Researcher: The target is a CENP-V/GFA domain-containing protein from Dothideomycetes.

Target sequence: MNGSCQCGSVKFTTPTTQPIRLYCCHCLHCQKQSTSAFGTSAIFPAFSLPKDAPVGLWVNKKTDSGKAMNCYFCKNCGSRIMHDRGIGTVSVKGGLLDGLDWNDGIHIWTKRAVVPIPQGAVTHEGQPPSNENKKPLHQANY

Starting minibinder sequence: QNYSPSEEDYAILAKVEKKVKLLRKLKEKNIEKTADYMIALAKEYIDNKYVIDYLRAVYPMMFDEDEDSKAYKKLEKFFDKVNQ

Backbone model:
Amino acid sequence: MNGSCQCGSVKFTTPTTQPIRLYCCHCLHCQKQSTSAFGTSAIFPAFSLPKDAPVGLWVNKKTDSGKAMNCYFCKNCGSRIMHDRGIGTVSVKGGLLDGLDWNDGIHIWTKRAVVPIPQGAVTHEGQPPSNENKKPLHQANY
Amino acid sequence: QNYSPSEEDYAILAKVEKKVKLLRKLKEKNIEKTADYMIALAKEYIDNKYVIDYLRAVYPMMFDEDEDSKAYKKLEKFFDKVNQ
Repeated sequence: MNGSCQCGSVKFTTPTTQPIRLYCCHCLHCQKQSTSAFGTSAIFPAFSLPKDAPVGLWVNKKTDSGKAMNCYFCKNCGSRIMHDRGIGTVSVKGGLLDGLDWNDGIHIWTKRAVVPIPQGAVTHEGQPPSNENKKPLHQANY
Repeated sequence: QNYSPSEEDYAILAKVEKKVKLLRKLKEKNIEKTADYMIALAKEYIDNKYVIDYLRAVYPMMFDEDEDSKAYKKLEKFFDKVNQ
């Protein structure tokens, strides 16, 4: 799957043709991060952005899980591109990807939603169900 | 993190991704067979770190509503052994 930042200075291709999962997160942190009603996270197997691209890094050490989160962005246009916690996956910001099926979006933290949730969407009022290899008490990778 | 798959690794990942898509549909009918087939797929590619890392990321999300199932426990036990 192809993607780019807003200005096109950072171009990338994901390891798989579809995300493992697509989240639409309505929590307050995702609203601030995206500067929008909700954040979008397409989960992929971990991969690196191009070394020669103008990629910036912000290390968020104050996560609810206690694990540092690497937040990559374009130095030229400021687009947030992906988040990586070193857990074998990365969260690509869904708006940067070409050809996502947004009907696959799982809406989480819907109790904070400021816009209607699409009818028939899979929803969770808070965090999605935990899994034993990734039991965050928060929306860390979204 | 460094991620440097070869062209062959990408081709293998694409093949595995198609099989996982079929397993998502099978899970709706038979969660236990789905877990068995996922383990078999992981064993087929046990020496490919990119495939194993992909499957390790997939199974917890795919079975997130089934954490108490025998299927999930079997997957967890298998992938914990692979981690060392």

Modeller: All structures and binding effects here are computed, not measured.

Researcher: The first mutant pairs M61R with E67M. Binder Met61 lies against target Ile20, Arg21 and Ile43, its backbone hydrogen-bonded to Arg21, while binder Glu67 touches target Asn131. What happens?

Modeller: The pair is predicted to impair binding severely, and no reliable bound arrangement emerges. A charge beside two isoleucines may be costly, but either substitution could be responsible.

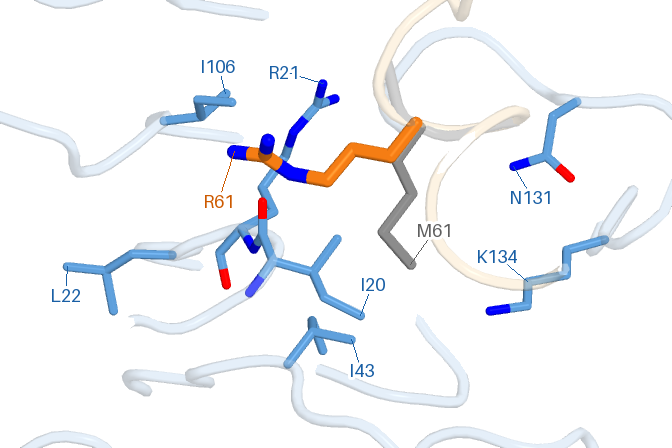
M61R overlaid on the earlier pose near target Ile20, Arg21 and Ile43, with the old side chain gray, the new orange and target residues blue. Each close-up shows one of several predicted models, with close polar atoms joined by dashes; the text follows the consensus of the predictions, so the two can differ.

Researcher: What about E28K with D64A? Binder Glu28 has no stable target contact, and Asp64 forms a salt bridge with target Arg21.

Modeller: This is predicted to be tolerated. Neither new residue holds a contact, and the binder shifts, loosening its N-terminus from target Pro15, Phe47 and Ser48. The salt bridge appears dispensable. The start remains the best design so far.

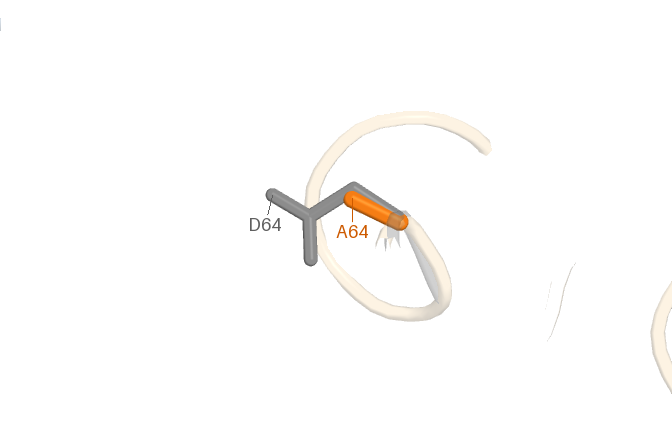
D64A, with the old binder overlaid on the new pose.

Researcher: And P60E? Binder Pro60, in helix 3, rests against target Asn131.

Modeller: It is predicted to improve binding greatly and is carried forward. Glu60 has no lasting target contact, but the binder repositions: its Lys21 gains a hydrogen bond to target Thr17, while some N-terminal contacts go. Proline lacks the amide hydrogen used in helical bonding, so its removal may let the backbone settle better.

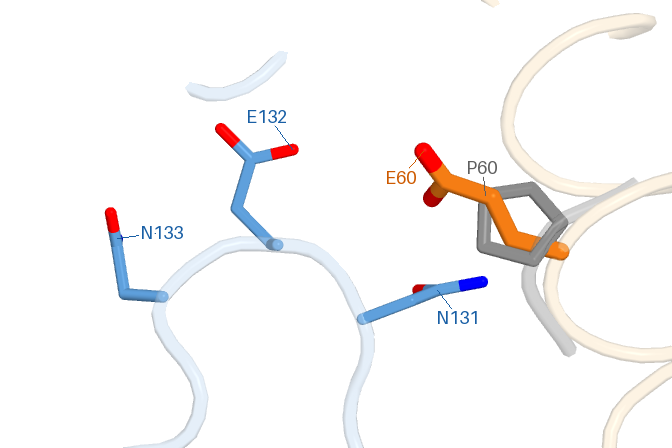
P60E beside target Asn131, Glu132 and Asn133.

Researcher: Binder Glu17, in helix 1, touches target Thr16 and Thr17, hydrogen-bonding to Thr17's side chain and the backbones of Thr17 and Gln18. How does E17D fare?

Modeller: It is a far poorer predicted binder. Asp17 still bonds to target Thr17 but loses Gln18, and binder Arg24 comes close to the like-charged target Arg21. Aspartate is probably too short to complete the network.

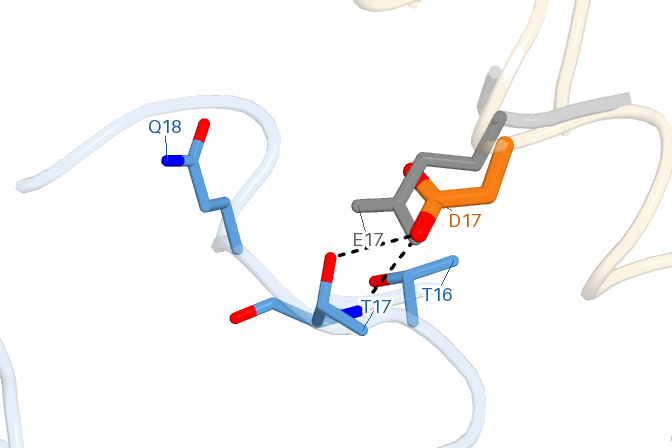
E17D with target Thr16, Thr17 and Gln18.

Researcher: What of E17A with K21R? Both original binder residues hydrogen-bond to target Thr17.

Modeller: Together they are predicted to be very damaging, leaving no convincing complex. Alanine cannot make glutamate's side-chain hydrogen bonds, a plausible cause, though K21R may contribute.

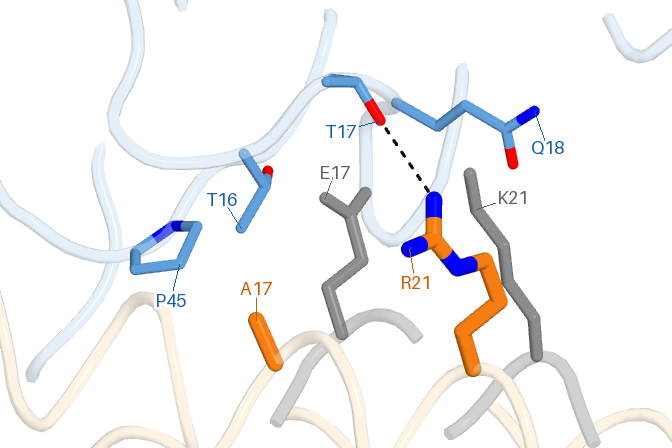
E17A and K21R near target Thr16, Thr17, Gln18 and Pro45.

Researcher: E60L replaces binder Glu60, which has no regular partner on the target. What does that do?

Modeller: Predicted binding is about unchanged, so Glu60 stays. Leu60 meets target Asn131 and Lys135, and binder Asp53 and Arg56 reach target Leu137. That such different side chains serve equally suggests the earlier gain came from removing proline.

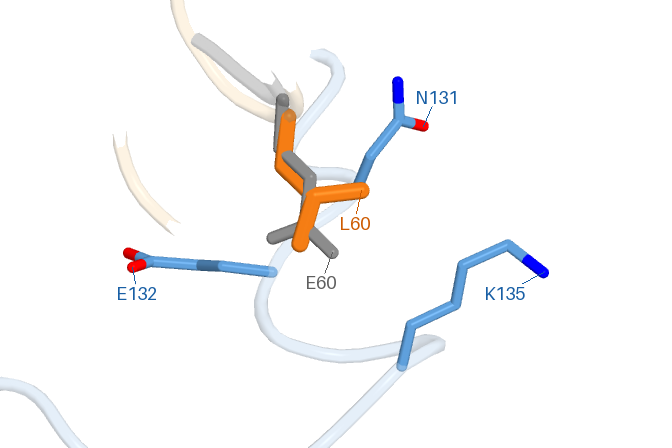
E60L beside target Asn131, Glu132 and Lys135.

Researcher: And M61F, where the binder's methionine sits against target Ile20, Arg21 and Ile43?

Modeller: It is predicted to be tolerated, and is not kept. Phe61 preserves those contacts and adds target Tyr23, while binder Lys21 loses its hydrogen bond. This patch seems to accept either large hydrophobic side chain.

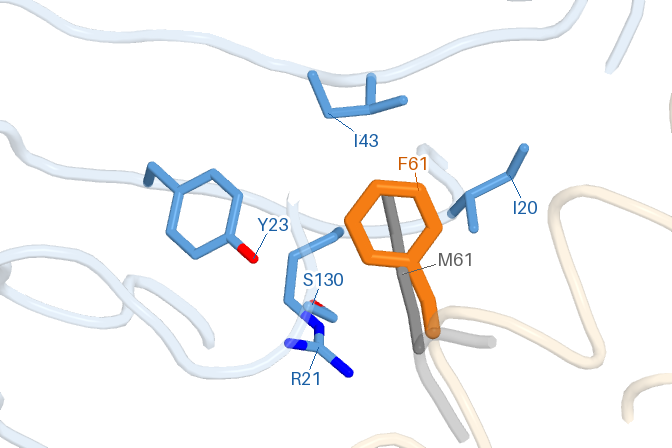
M61F among target Ile20, Arg21, Tyr23 and Ile43.

Researcher: Tyr3, in the binder's N-terminal loop, touches target Ala46 and bonds through its backbone to target Ser48. What follows from Y3L?

Modeller: The mutant is expected to be a weaker binder. Leu3 keeps neither interaction, so the aromatic ring may help hold this loop where its backbone can bond.

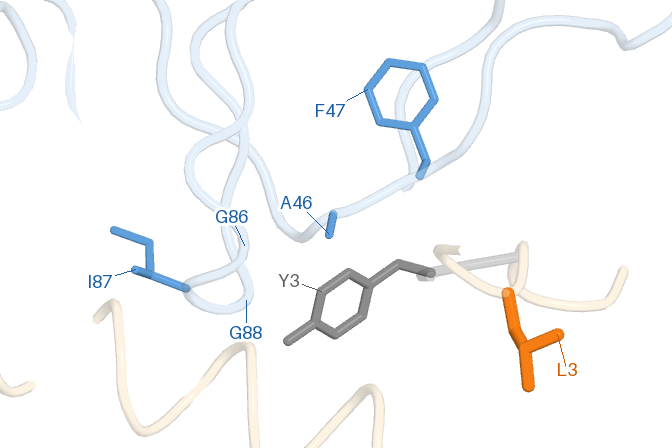
Y3L near target Ala46, Phe47 and Ile87.

Researcher: How about P5F with Y10V? Binder Pro5 contacts target Phe47, and binder Tyr10 contacts target Pro15.

Modeller: The combination is predicted to be neutral and is set aside. Phe5 covers target Pro15, Ala46 and Phe47, and binder Tyr3 reaches target Asp84, but Val10 loses contact. A gain and a loss may cancel.

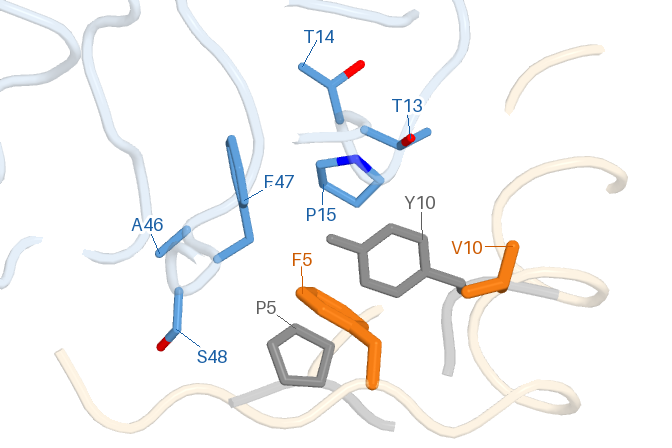
P5F and Y10V with target Pro15, Ala46 and Phe47.

Researcher: What does E17N do to the binder glutamate that bonds to target Thr17 and Gln18?

Modeller: It is predicted to impair binding heavily, with no dependable placement of the binder. Asparagine is shorter and uncharged, and probably cannot reproduce those bonds.

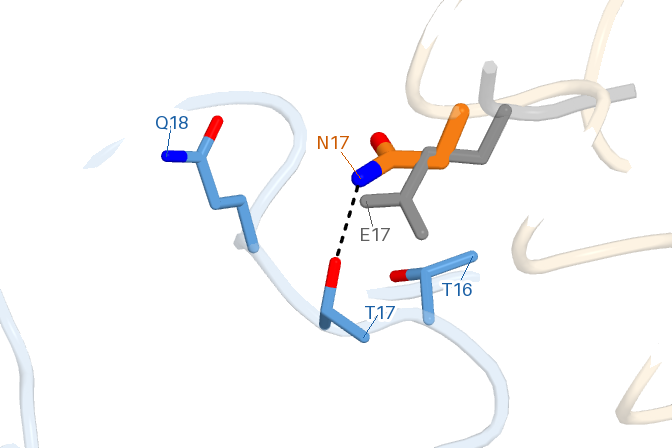
E17N beside target Thr16, Thr17 and Gln18.

Researcher: And P5Y, at the binder's loop proline that touches target Phe47?

Modeller: This is a much better predicted binder and becomes the best design so far. Tyr5 lies against target Pro15 and Phe47 and hydrogen-bonds to the backbone of Ala46. Binder Tyr3 bonds to target Asp84, while binder Lys21 releases target Thr17. Tyrosine likely suits this spot by combining a ring for the nonpolar surface with a polar anchor.

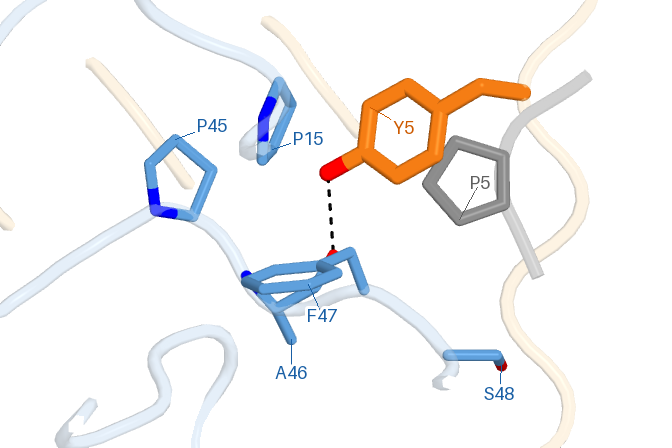
P5Y against target Pro15, Ala46 and Phe47.

Researcher: With Tyr5 in place, binder Glu60 still lacks a stable contact. How does E60L fare here?

Modeller: It is predicted to be tolerated, without displacing Glu60. Leu60 only grazes target Lys135 and Leu137, probably too lightly to matter, and binder Tyr3 loses its bond to target Asp84.

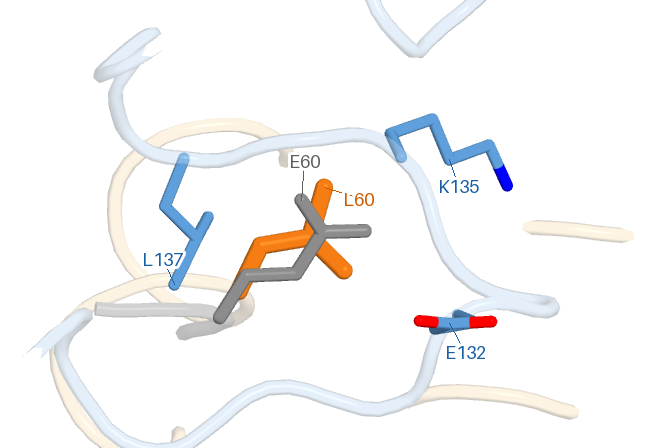
E60L near target Glu132, Lys135 and Leu137.

Researcher: What about E17Y, where the binder's glutamate engages the target loop from Thr16 to Gln18?

Modeller: The mutant is expected to be a much weaker binder. Tyr17 touches target Thr16 and Gln18 and keeps some hydrogen bonding, but loses the bond to Thr17's backbone. A bulky phenol seems a poor stand-in for the carboxylate.

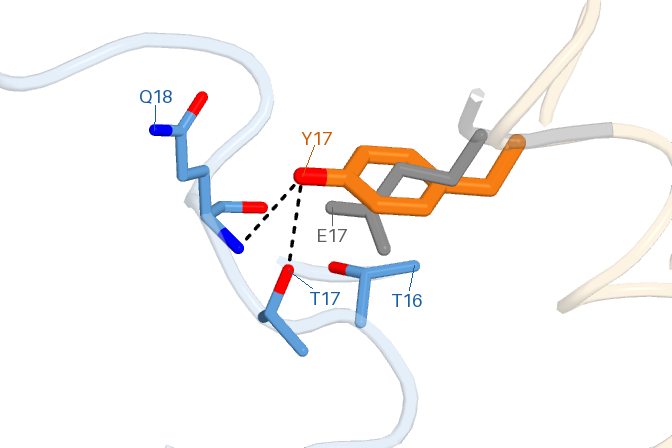
E17Y with target Thr16, Thr17 and Gln18.

Researcher: Glu65, in a binder loop, just brushes target Val122, His124 and Pro129. What comes of E65R?

Modeller: Predicted binding hardly changes, and Glu65 stays. The binder shifts so that the backbones of its Arg65, Glu60 and Phe63 bond to target Asn131. Losses elsewhere, including binder Asp64's salt bridge, may offset this.

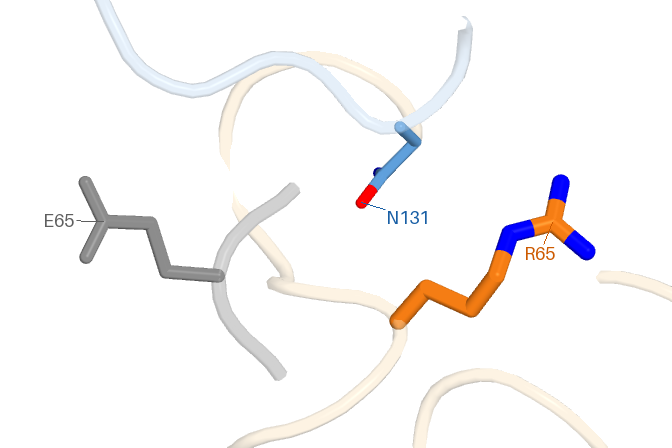
E65R beside target Asn131, with the old binder overlaid on the new pose.

Researcher: And E17F with E65L, changing both that lightly engaged glutamate and the one bonded to target Thr17 and Gln18?

Modeller: The pair is predicted to be highly damaging. Phe17 touches target Thr16 and Gln18 without hydrogen bonds, and Leu65 skims target Asn131. The other mutants at position 17 make the lost bonds the likelier cause, though neither substitution is isolated.

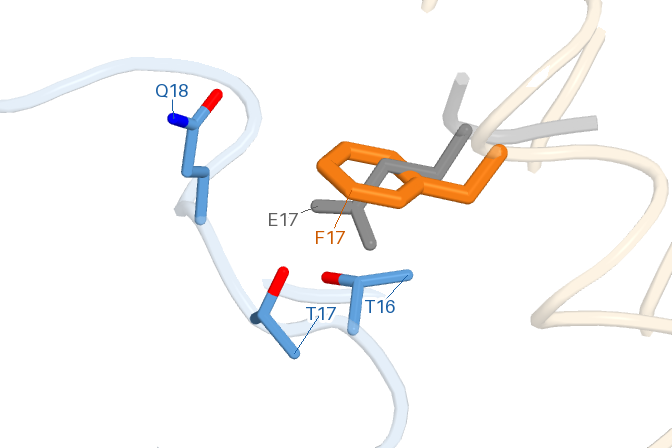
E17F near target Thr16, Thr17 and Gln18.

Researcher: What of M61Q with D64E? Binder Met61 contacts target Ile20, Arg21 and Ile43, and binder Asp64 pairs with that arginine.

Modeller: This is a poorer predicted binder. Glu64 keeps the salt bridge, whereas Gln61 reaches target Leu137 but loses Ile43 and the backbone bond to Arg21. A polar amide may suit the patch less well, although D64E could share the blame.

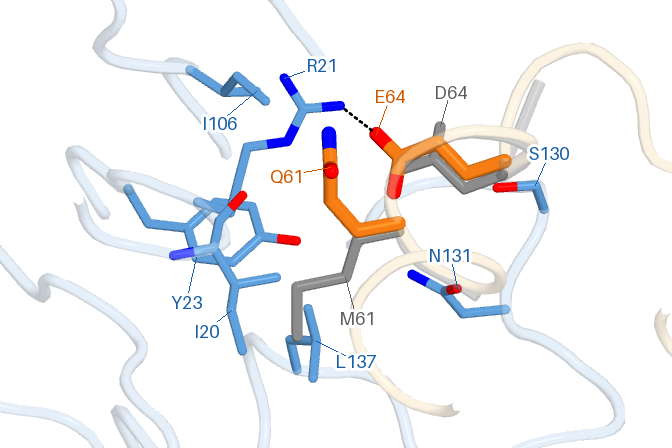
M61Q and D64E around target Ile20, Arg21 and Leu137.

Researcher: How about D53M with E60L, both in helix 3? Binder Asp53 only grazes target Gly88, and binder Glu60 has no settled partner.

Modeller: They are predicted to be advantageous, and both are carried forward. In a shifted pose, Met53 nestles among target Pro45, Ala46, Gly88 and Tyr142. Leu60 contacts target Asn131, Glu132 and Lys135, and binder Leu60, Phe63 and Asp64 all hydrogen-bond to Asn131. E60L alone is neutral, so the gain probably reflects methionine's nonpolar packing or the two acting together.

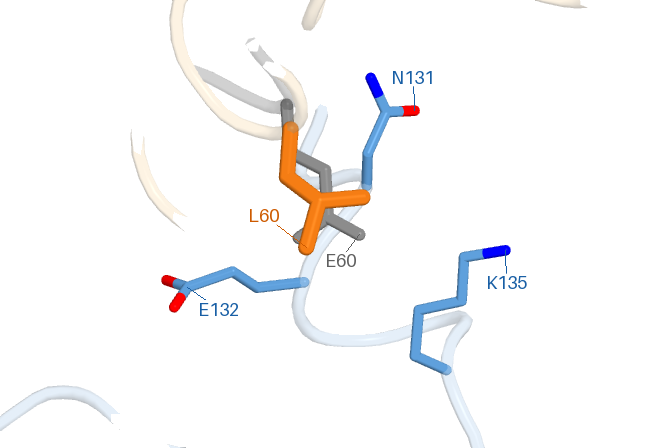
E60L with target Asn131, Glu132 and Lys135.

Researcher: Binder Asp64 now pairs with target Arg21, touches Pro129 and bonds to Asn131's backbone. What does D64A do alone?

Modeller: It is predicted to be tolerated, and is not adopted. Ala64 touches target Pro129 and Ser130. The salt bridge and the bonds to target Asn131 go, perhaps balanced by new hydrogen bonds from binder Gln1 to target Gln139 and binder Lys49 to target Tyr142.

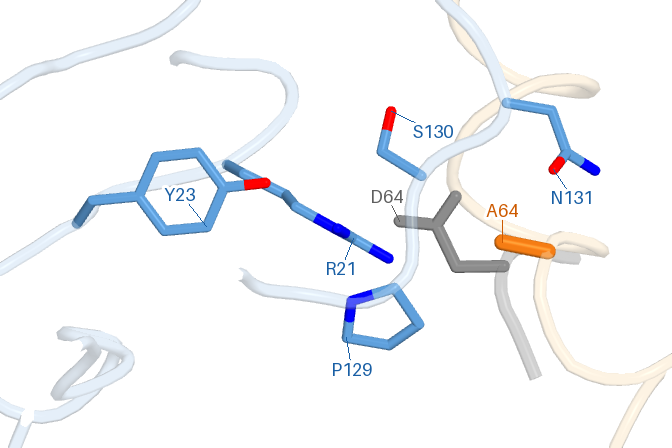
D64A near target Arg21, Pro129, Ser130 and Asn131.

Researcher: Which design is best overall?

Modeller: The one carrying P5Y, D53M and P60L relative to the start, a far better predicted binder with a confidently modelled interface: QNYSYSEEDYAILAKVEKKVKLLRKLKEKNIEKTADYMIALAKEYIDNKYVIMYLRAVYLMMFDEDEDSKAYKKLEKFFDKVNQ

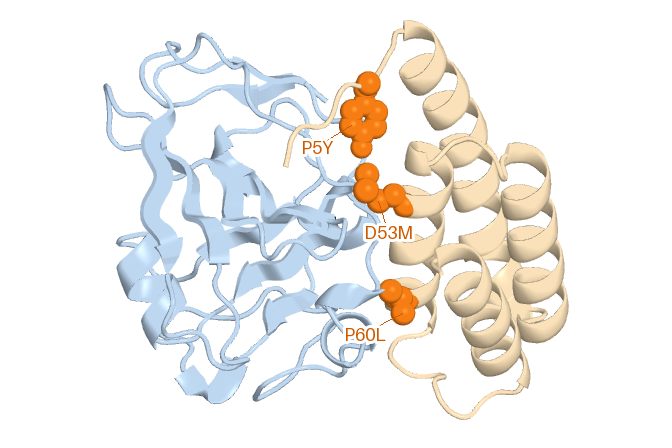
The whole final complex, with the target pale blue, the binder pale orange and side chains differing from the start as orange spheres.

Researcher: What does this target want from a binder?

Modeller: The predictions favor glutamate at binder position 17, bonding to target Thr17 and Gln18; every mutant replacing it fares far worse. They favor a large hydrophobic residue at 61, methionine or phenylalanine, against target Ile20 and Ile43, and tyrosines at 3 and 5 along target Pro15 and Ala46 to Ser48. Methionine at 53 with leucine at 60 is favored as a pair.

Binder positions 64 and 65 look permissive, and extra contacts alone do not ensure better predicted binding. The predictions argue against proline at 60, leucine at 3, shorter or aromatic residues at 17, and probably polar or charged side chains at 61.